The target was the antitoxin SocA-like Panacea domain-containing protein from Candidatus Atribacteria bacterium CG2_30_33_13.

Target sequence, possibly one domain of the protein: MIPYREEKRENAMCYFATEHCNKTGRYLSQTILFKYLAYLDFLSLKDIGKPALEFEYKAMVNGPVPHELYNERRNYKSRLVEFISRGNGKYIIKAKENANLDYFSKYEIEKMDELVKKYADPNKAEKENTDKICDDIHKDVRAYDVAYKKKKNSIIEYKDTFKNIFSKKECELSPIEENFLLYLH

Starting binder: MKRITVKEIAEAVETFKEYVKTMDPDEAVLKALKKHNVTHPLDIKMVIMFSADYLVEQWRKGELQ

The two are predicted to dock like this:
């Protein structure tokens, strides 16, 4: 389990809700939130070797879904963020306080900022922003593709970010792969 | 053993970043833990993990150049 997991999850959701709203003038939708969370985790796996937030994702048809967070939406309790129902299973996310970024590495802060800059486009409808991030995740996230092709709606395995990592000799591992094996230990 | 804060963890990691310039990473992390009197197993794990993250980030920057 990563250090400060719950604090990081709450502050990341708070950051995305605040910054997405600031850039677009619109409240962050649940759908875009879930894609921000997933992309941050899988980019962090690819680039550093461990997840930033450590959510468990299902490989749904429209991309990764953090299934435990999804199931908790109606009863989600936090000092930092609020899930607000708009009916018909749709939610928006509002920040209640400023995010505390002390829980994040420089890489994680830069990556969260890059995600908002790329996908919170004020000149596009929210559906277009959603479609763009979903399309990019489908192309870029190997672990999602592996899980989806094996069985729809299955759990995405973090190890599938890396090709054949458990059959490599120690001398064949990249520093990223070594860091992932350290994370698992 | 007394737990330390996330800011105190970060301070130990900053010391690691200094030490690793002149010594082996394993030696650098042990020296940083000793200097900051980091004793709780969970805090030791966090300093080690954040130090490893830093080395990977530095390697990644060198690879992209």
């Amino acid at each position: 389990m990563i250090p400060y997991r719950e604090e990081k999850r709450e502050n990341a959701m708070c950051y995305f809700a605040t910054e997405h709203c600031n850039k677009t003038g619109r409240y962050l939708s649940q759908t875009i939130l879930f894609k921000y969370l997933a992309y941050l985790d899988f980019l962090s796996l690819k680039d550093i070797g461990k997840p930033a937030l450590e959510f468990e994702y299902k490989a749904m048809v429209n991309g990764p879904v953090p299934h435990e967070l999804y199931n908790e939406r109606r009863n989600y309790k936090s000092r930092l963020v609020e899930f607000i129902s708009r009916g018909n299973g749709k939610y928006i996310i509002k920040a209640k306080e400023n995010a505390n970024l002390d829980y994040f590495s420089k890489y994680e802060i830069e990556k969260m900022d890059e995600l908002v800059k790329k996908y919170a486009d004020p000149n596009k409808a929210e559906k277009e922003n959603t479609d763009k991030i979903c399309d990019d995740i489908h192309k870029d996230v190997r672990a999602y593709d592996v899980a989806y092709k094996k069985k729809k709606n299955s759990i995405i395995e973090y190890k599938d970010t890396f090709k054949n990592i458990f059959s490599k000799k120690e001398c064949e591992l990249s520093p990223i792969e070594e860091n992932f094996l350290l994370y698992l230990h | 053993m007394k737990r330390i804060t996330v800011k105190e963890i970060a301070e130990a990691v900053e010391t690691f970043k200094e030490y690793v310039k002149t010594m082996d990473p394993d030696e650098a992390v042990l020296k940083a833990l000793k200097k900051h009197n980091v004793t709780h197993p969970l805090d030791i794990k966090m300093v080690i993990m954040f130090s490893a993250d830093y080395l990977v980030e530095q390697w990644r920057k060198g690879e992209l150049q």

Every structure and binding outcome here was predicted by computer, and none was measured.

The first mutant combined Met49→Gln and Val56→Phe in the binder's third helix. Met49 had rested against the target's Pro3 and Lys50, and Val56 against its Ile48, Pro175, Ile176 and Asn179. The model suggested that the pair left affinity lower than before, so the starting design remained the current lead. The mutant could not be placed reliably on the target. Glutamine may have been too polar or phenylalanine too bulky, but their effects could not be separated.

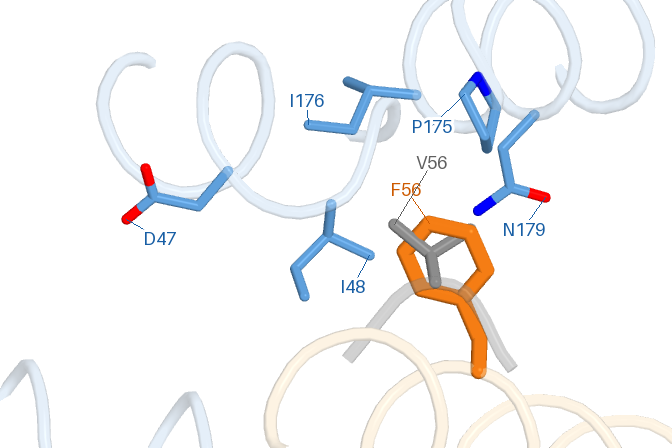
Val56→Phe beside the target's Ile48, Pro175, Ile176 and Asn179, with the old side chain gray, the new one orange and target residues blue. These views use one predicted model apiece and draw its polar contacts as dashes; the text follows the consensus of the predictions, so the two can differ.

Phe50→Ile changed a third-helix residue that had no consistent contact with the target. With it included, the binder was predicted to underperform the current lead, and its position on the target became uncertain. The contacts did not explain the loss.

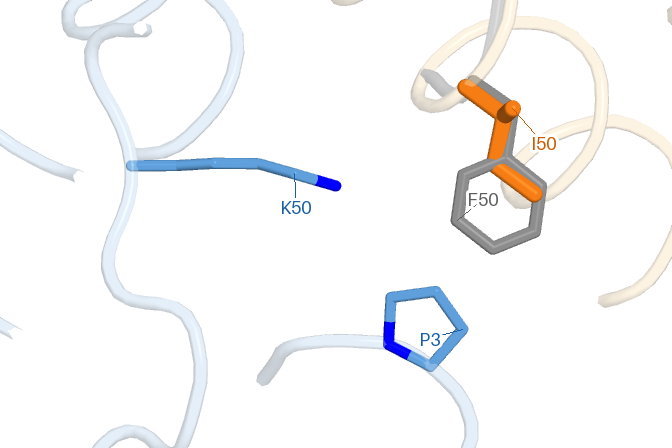
Phe50→Ile, overlaid on the earlier design's pose, near the target's Pro3 and Lys50.

In the first helix, Lys7→Phe replaced a side chain that only grazed the target's Asp102. The computed verdict was greatly reduced binding, with no dependable binding geometry. The lysine may have offered a useful positive charge near the aspartate, which an aromatic ring could not supply.

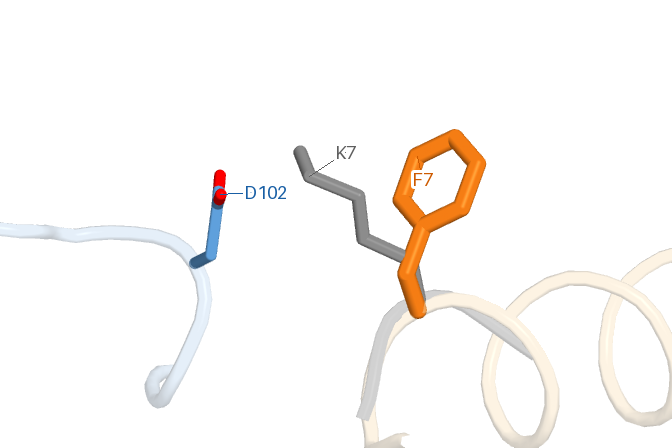
Lys7→Phe near the target's Asp102, superimposed on the earlier pose.

Arg60→Leu removed a third-helix arginine that formed a salt bridge with the target's Asp47 but also lay near the like charge of its Lys111. The model put affinity lower than before and did not settle on a placement. Losing the salt bridge probably cost more than any relief from repulsion returned.

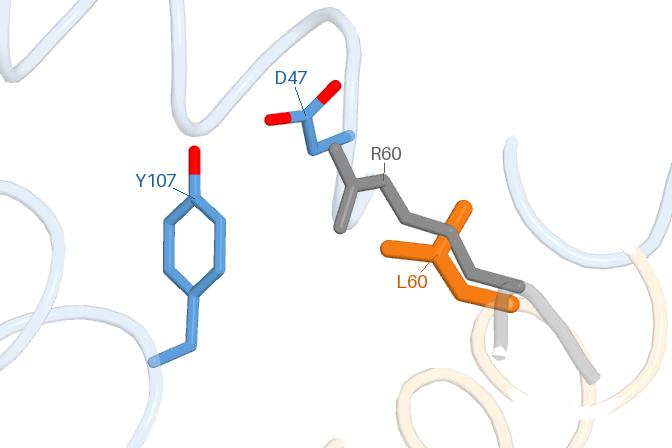
Arg60→Leu with the target's Asp47 and Tyr107.

Asp53→Ser altered the middle of the same helix. The aspartate had touched the target's Ile48, formed a salt bridge with Lys50 and hydrogen-bonded to Asn179. Carrying serine, the binder was expected to fall behind the current lead, and the modelled complex was unreliable. Serine is short and neutral, so it presumably could not maintain those polar links.

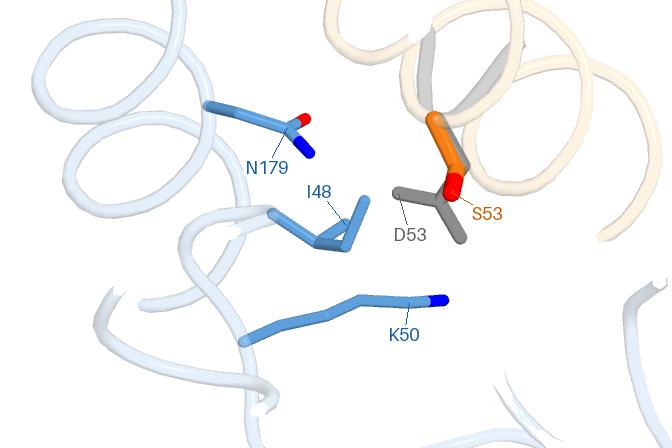
Asp53→Ser on the earlier pose, with the target's Ile48, Lys50 and Asn179.

Asp53→Met put a longer, nonpolar side chain in the same place between the target's Ile48, Lys50 and Asn179. The predicted verdict was a large drop in binding, again without a clear docking arrangement. Methionine could suit an isoleucine neighbor, but it probably left the lysine and asparagine without a polar partner.

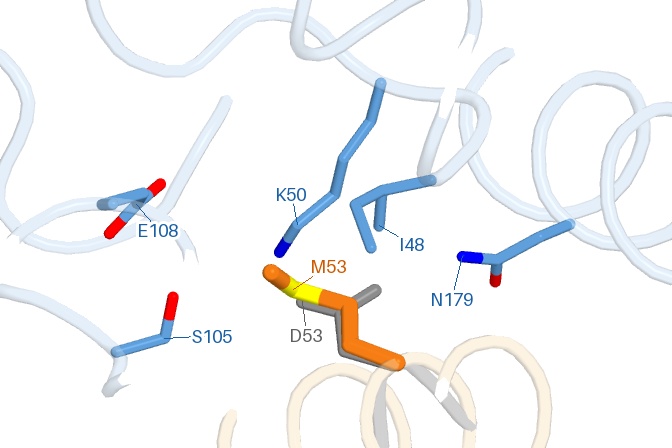
Asp53→Met overlaid on the earlier pose, with the target's Ile48, Lys50 and Asn179 among the residues drawn.

Asp53→Gln offered a neutral amide in place of the carboxylate that paired with the target's Lys50 and Asn179. The model suggested that this left affinity far lower than before, and it gave no trustworthy complex. Hydrogen-bonding ability alone was apparently not enough. Serine, methionine and glutamine differ in size and polarity, but all lack the negative charge.

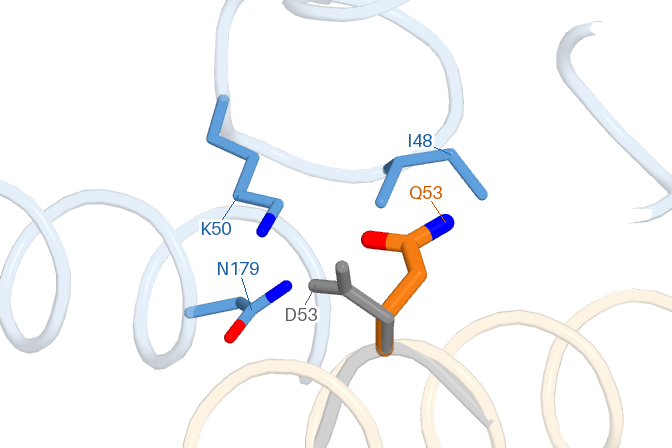
Asp53→Gln superimposed on the earlier pose, beside the target's Ile48, Lys50 and Asn179.

The next mutant joined Asp53→Ser with Arg60→Gln, replacing the binder's salt-bridge partners for the target's Lys50 and Asp47. With both included, the binder was predicted to trail the current lead by a wide margin, and its placement was unresolved. Since serine alone had cost less, the arginine probably made a contribution of its own.

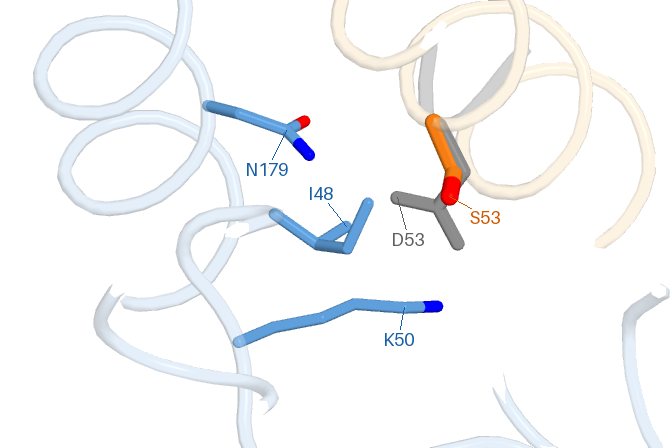
The Asp53→Ser half of the pair, set on the earlier pose with the target's Ile48, Lys50 and Asn179.

Ala52→Gln enlarged a third-helix residue that only brushed the target's Asn179 and Leu182. The computed verdict was much weaker binding, with no well-defined complex. A long polar side chain may have been hard to accommodate so close to that target helix.

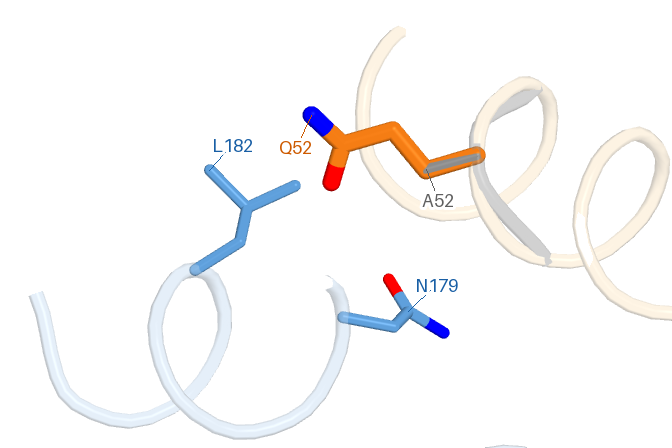
Ala52→Gln on the earlier pose, next to the target's Asn179 and Leu182.

Val56→Lys introduced a charge where valine had nestled among the target's Ile48, Pro175, Ile176 and Asn179. The model placed affinity far below that of the current lead and could not position the binder with confidence. This largely nonpolar site probably wanted a compact hydrophobic residue, a reading that also fitted the earlier mutant containing Phe56.

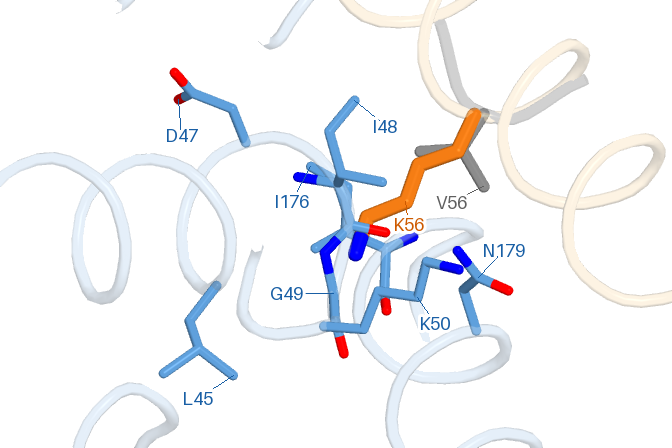
Val56→Lys overlaid on the earlier pose, among target residues including Ile48, Ile176 and Asn179.

Met46→Phe changed a third-helix residue that lay against the target's Pro3 and Tyr4. With phenylalanine included, the binder was predicted to outbind the starting design by a wide margin, and it became the current lead. Phe46 kept both contacts, and the binder's Phe50 now also met Tyr4. The binder's Glu57 no longer sat close to the like charge of the target's Glu110. A rigid ring probably fitted the proline and tyrosine surfaces better than a flexible methionine had.

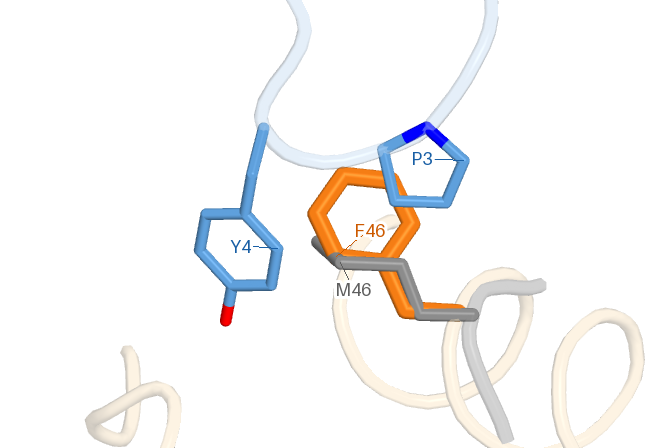
Met46→Phe against the target's Pro3 and Tyr4.

On this Phe46 background, Asp26→Lys was paired with Asp53→Asn. Asp26, in the second helix, had no lasting target contact, while Asp53 still engaged the target's Ile48, Lys50 and Asn179. The predicted verdict was sharply reduced binding, and the binder's position was uncertain. Neutralizing Asp53 was the likelier cause given the earlier mutants, although an effect of Lys26 could not be excluded.

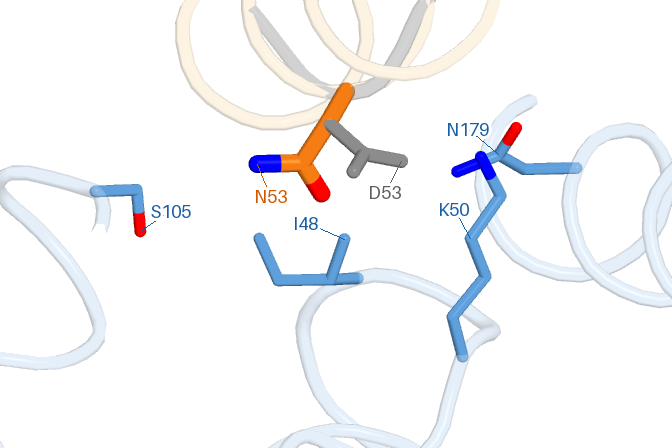
Asp53→Asn superimposed on the earlier pose, with the target's Ile48, Lys50, Ser105 and Asn179.

Another mutant combined Val6→Pro with Asp53→Asn. Val6, in the first helix, had touched the target's Tyr4, Asp102 and Tyr103, and Asp53 had held the salt bridge to its Lys50. The model suggested that the pair left affinity far lower than before. Pro6 retained the tyrosines but lost Asp102. Asn53 still touched Ile48 and hydrogen-bonded to Lys50 and Asn179, without the salt bridge. Those hydrogen bonds may have been a poor replacement for the charge pair, though proline could also have disturbed its helix.

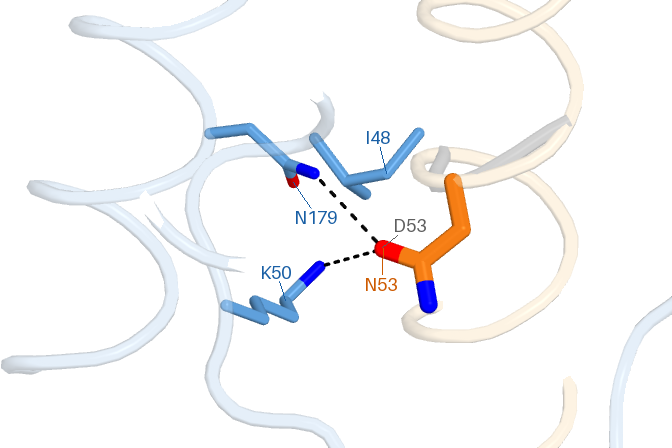
Asp53→Asn with the target's Ile48, Lys50 and Asn179.

Met49→Tyr was then tried with Asp53→Asn. In the current lead, Met49 contacted the target's Pro3 and Lys50, with a backbone hydrogen bond to the latter, and Asp53 paired with that same lysine. With both substitutions, the binder was expected to underperform badly, and no reliable complex emerged. The missing charge could have accounted for this, so tyrosine's own effect remained unknown.

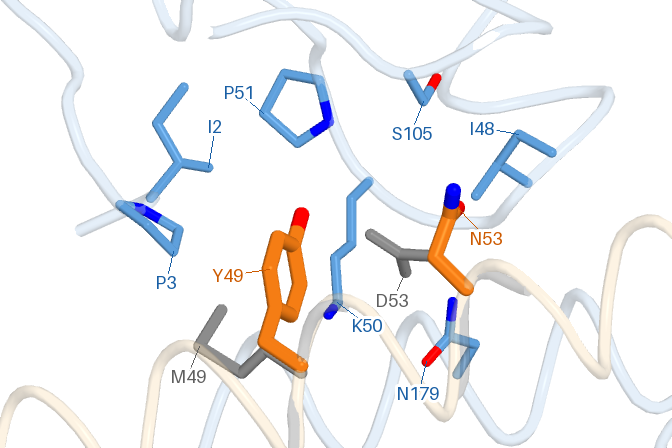
Met49→Tyr and Asp53→Asn on the earlier pose, with target residues including Pro3, Ile48, Lys50 and Asn179.

Ala10→Lys and Ala52→Val were made together. Ala10, in the first helix, had no regular target contact, and Ala52 lightly touched the target's Asn179 and Leu182. The computed verdict was improved binding, and both were carried into the current lead. Lys10 reached the target's Asp102 and hydrogen-bonded to the backbone of Asp102 and Phe104. Val52 only skimmed Asn179, and the binder's Met49 lost its contacts with the target's Lys50. Lysine's long reach to backbone carbonyls offered a plausible explanation, but neither substitution was tested alone. Valine, shorter and less polar than the glutamine tried earlier, appeared at least tolerated.

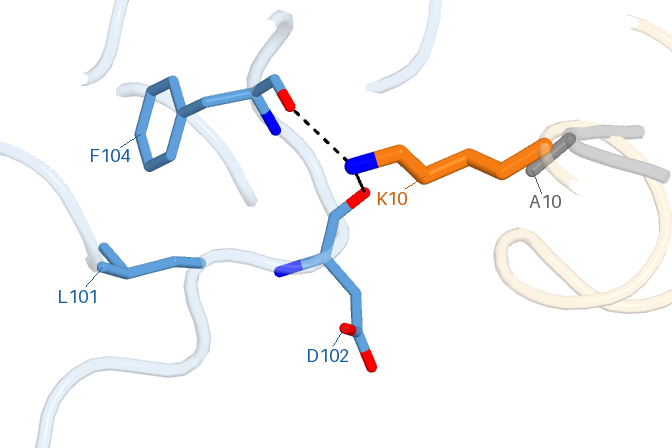
Ala10→Lys beside the target's Leu101, Asp102 and Phe104.

Lys17→Glu reversed the charge of a first-helix residue with no persistent target contact. The model suggested that it left affinity higher than before, and this mutant became the current lead. Glu17 formed a salt bridge with the target's Lys106, and the binder's Lys61 was no longer close to that like charge. The binder's Lys10 shifted a backbone hydrogen bond from Asp102 to Leu101, while its Trp59 gained contact with the target's Ser174 and its Arg60 with Ile176. Giving Lys106 an acidic partner was the likely source of the gain.

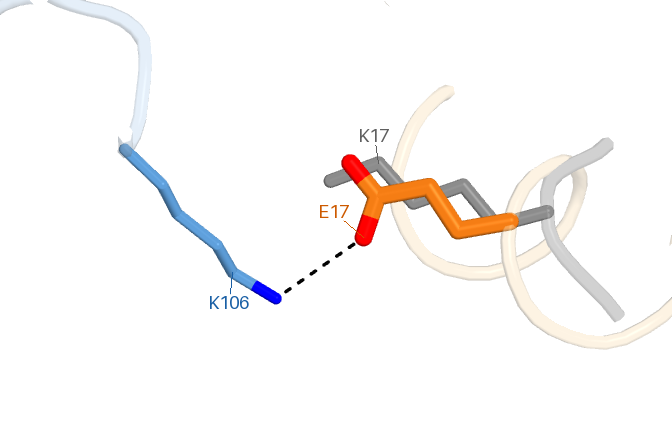
Lys17→Glu with the target's Lys106.

Glu17→Gly and Asp53→Ala replaced the binder's acidic partners for the target's Lys106 and Lys50; Asp53 had also contacted Ile48 and Asn179. With this pair included, the binder was predicted to fall far short of the current lead, and it could not be docked reliably. Neither new residue could form a salt bridge, and glycine may also have loosened the first helix, but the loss could not be apportioned.

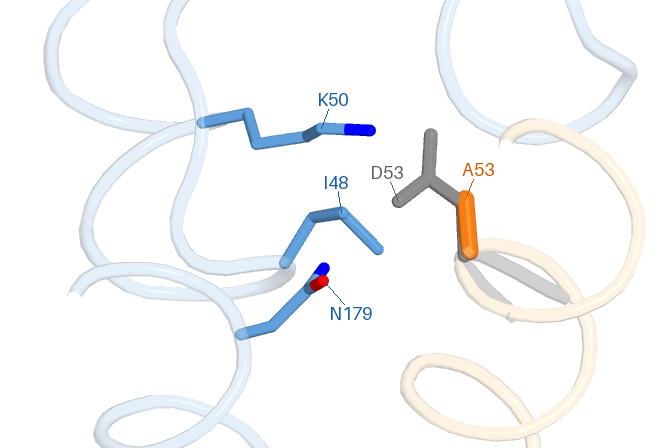
Asp53→Ala overlaid on the earlier pose, near the target's Ile48, Lys50 and Asn179.

The best design overall carried Ala10→Lys, Lys17→Glu, Met46→Phe and Ala52→Val. It was predicted to bind far better than the starting design, with a confidently modelled interface.

Final binder: MKRITVKEIKEAVETFEEYVKTMDPDEAVLKALKKHNVTHPLDIKFVIMFSVDYLVEQWRKGELQ

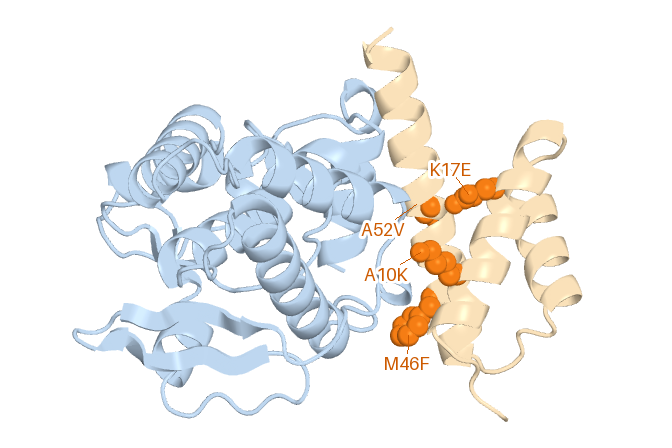
The whole final complex, with the target pale blue, the binder pale orange and the side chains that differ from the start as orange spheres.

The predictions favored a binder whose third helix combined nonpolar packing with well-placed charges. An aromatic residue at binder position 46 suited the target's Pro3 and Tyr4, supported by Phe50 and Met49. A compact hydrophobic residue at 56 fitted among the target's Ile48, Pro175, Ile176 and Asn179, with the binder's Trp59 alongside. Asp53 was favored opposite the target's Lys50 and Asn179, and Arg60 opposite its Asp47. On the first helix, the favored set was Val6 against the target's Tyr4 and Tyr103, lysines at 7 and 10 toward its Asp102 and nearby backbone, and an acid at 17 facing its Lys106.

The predictions argued most consistently against a neutral residue at binder position 53, since every mutant with one fared worse. They also disfavored lysine at 56, leucine at 60 and glutamine at 52. Residues with little apparent contact were not necessarily free to change, as Lys7→Phe and Phe50→Ile showed. In the final model, the binder's Glu57 touched the target's Ile48 and Tyr107 but again lay near Glu110, and its Arg60 remained near Lys111. Whether those like charges could be relieved while keeping the useful contacts remained open.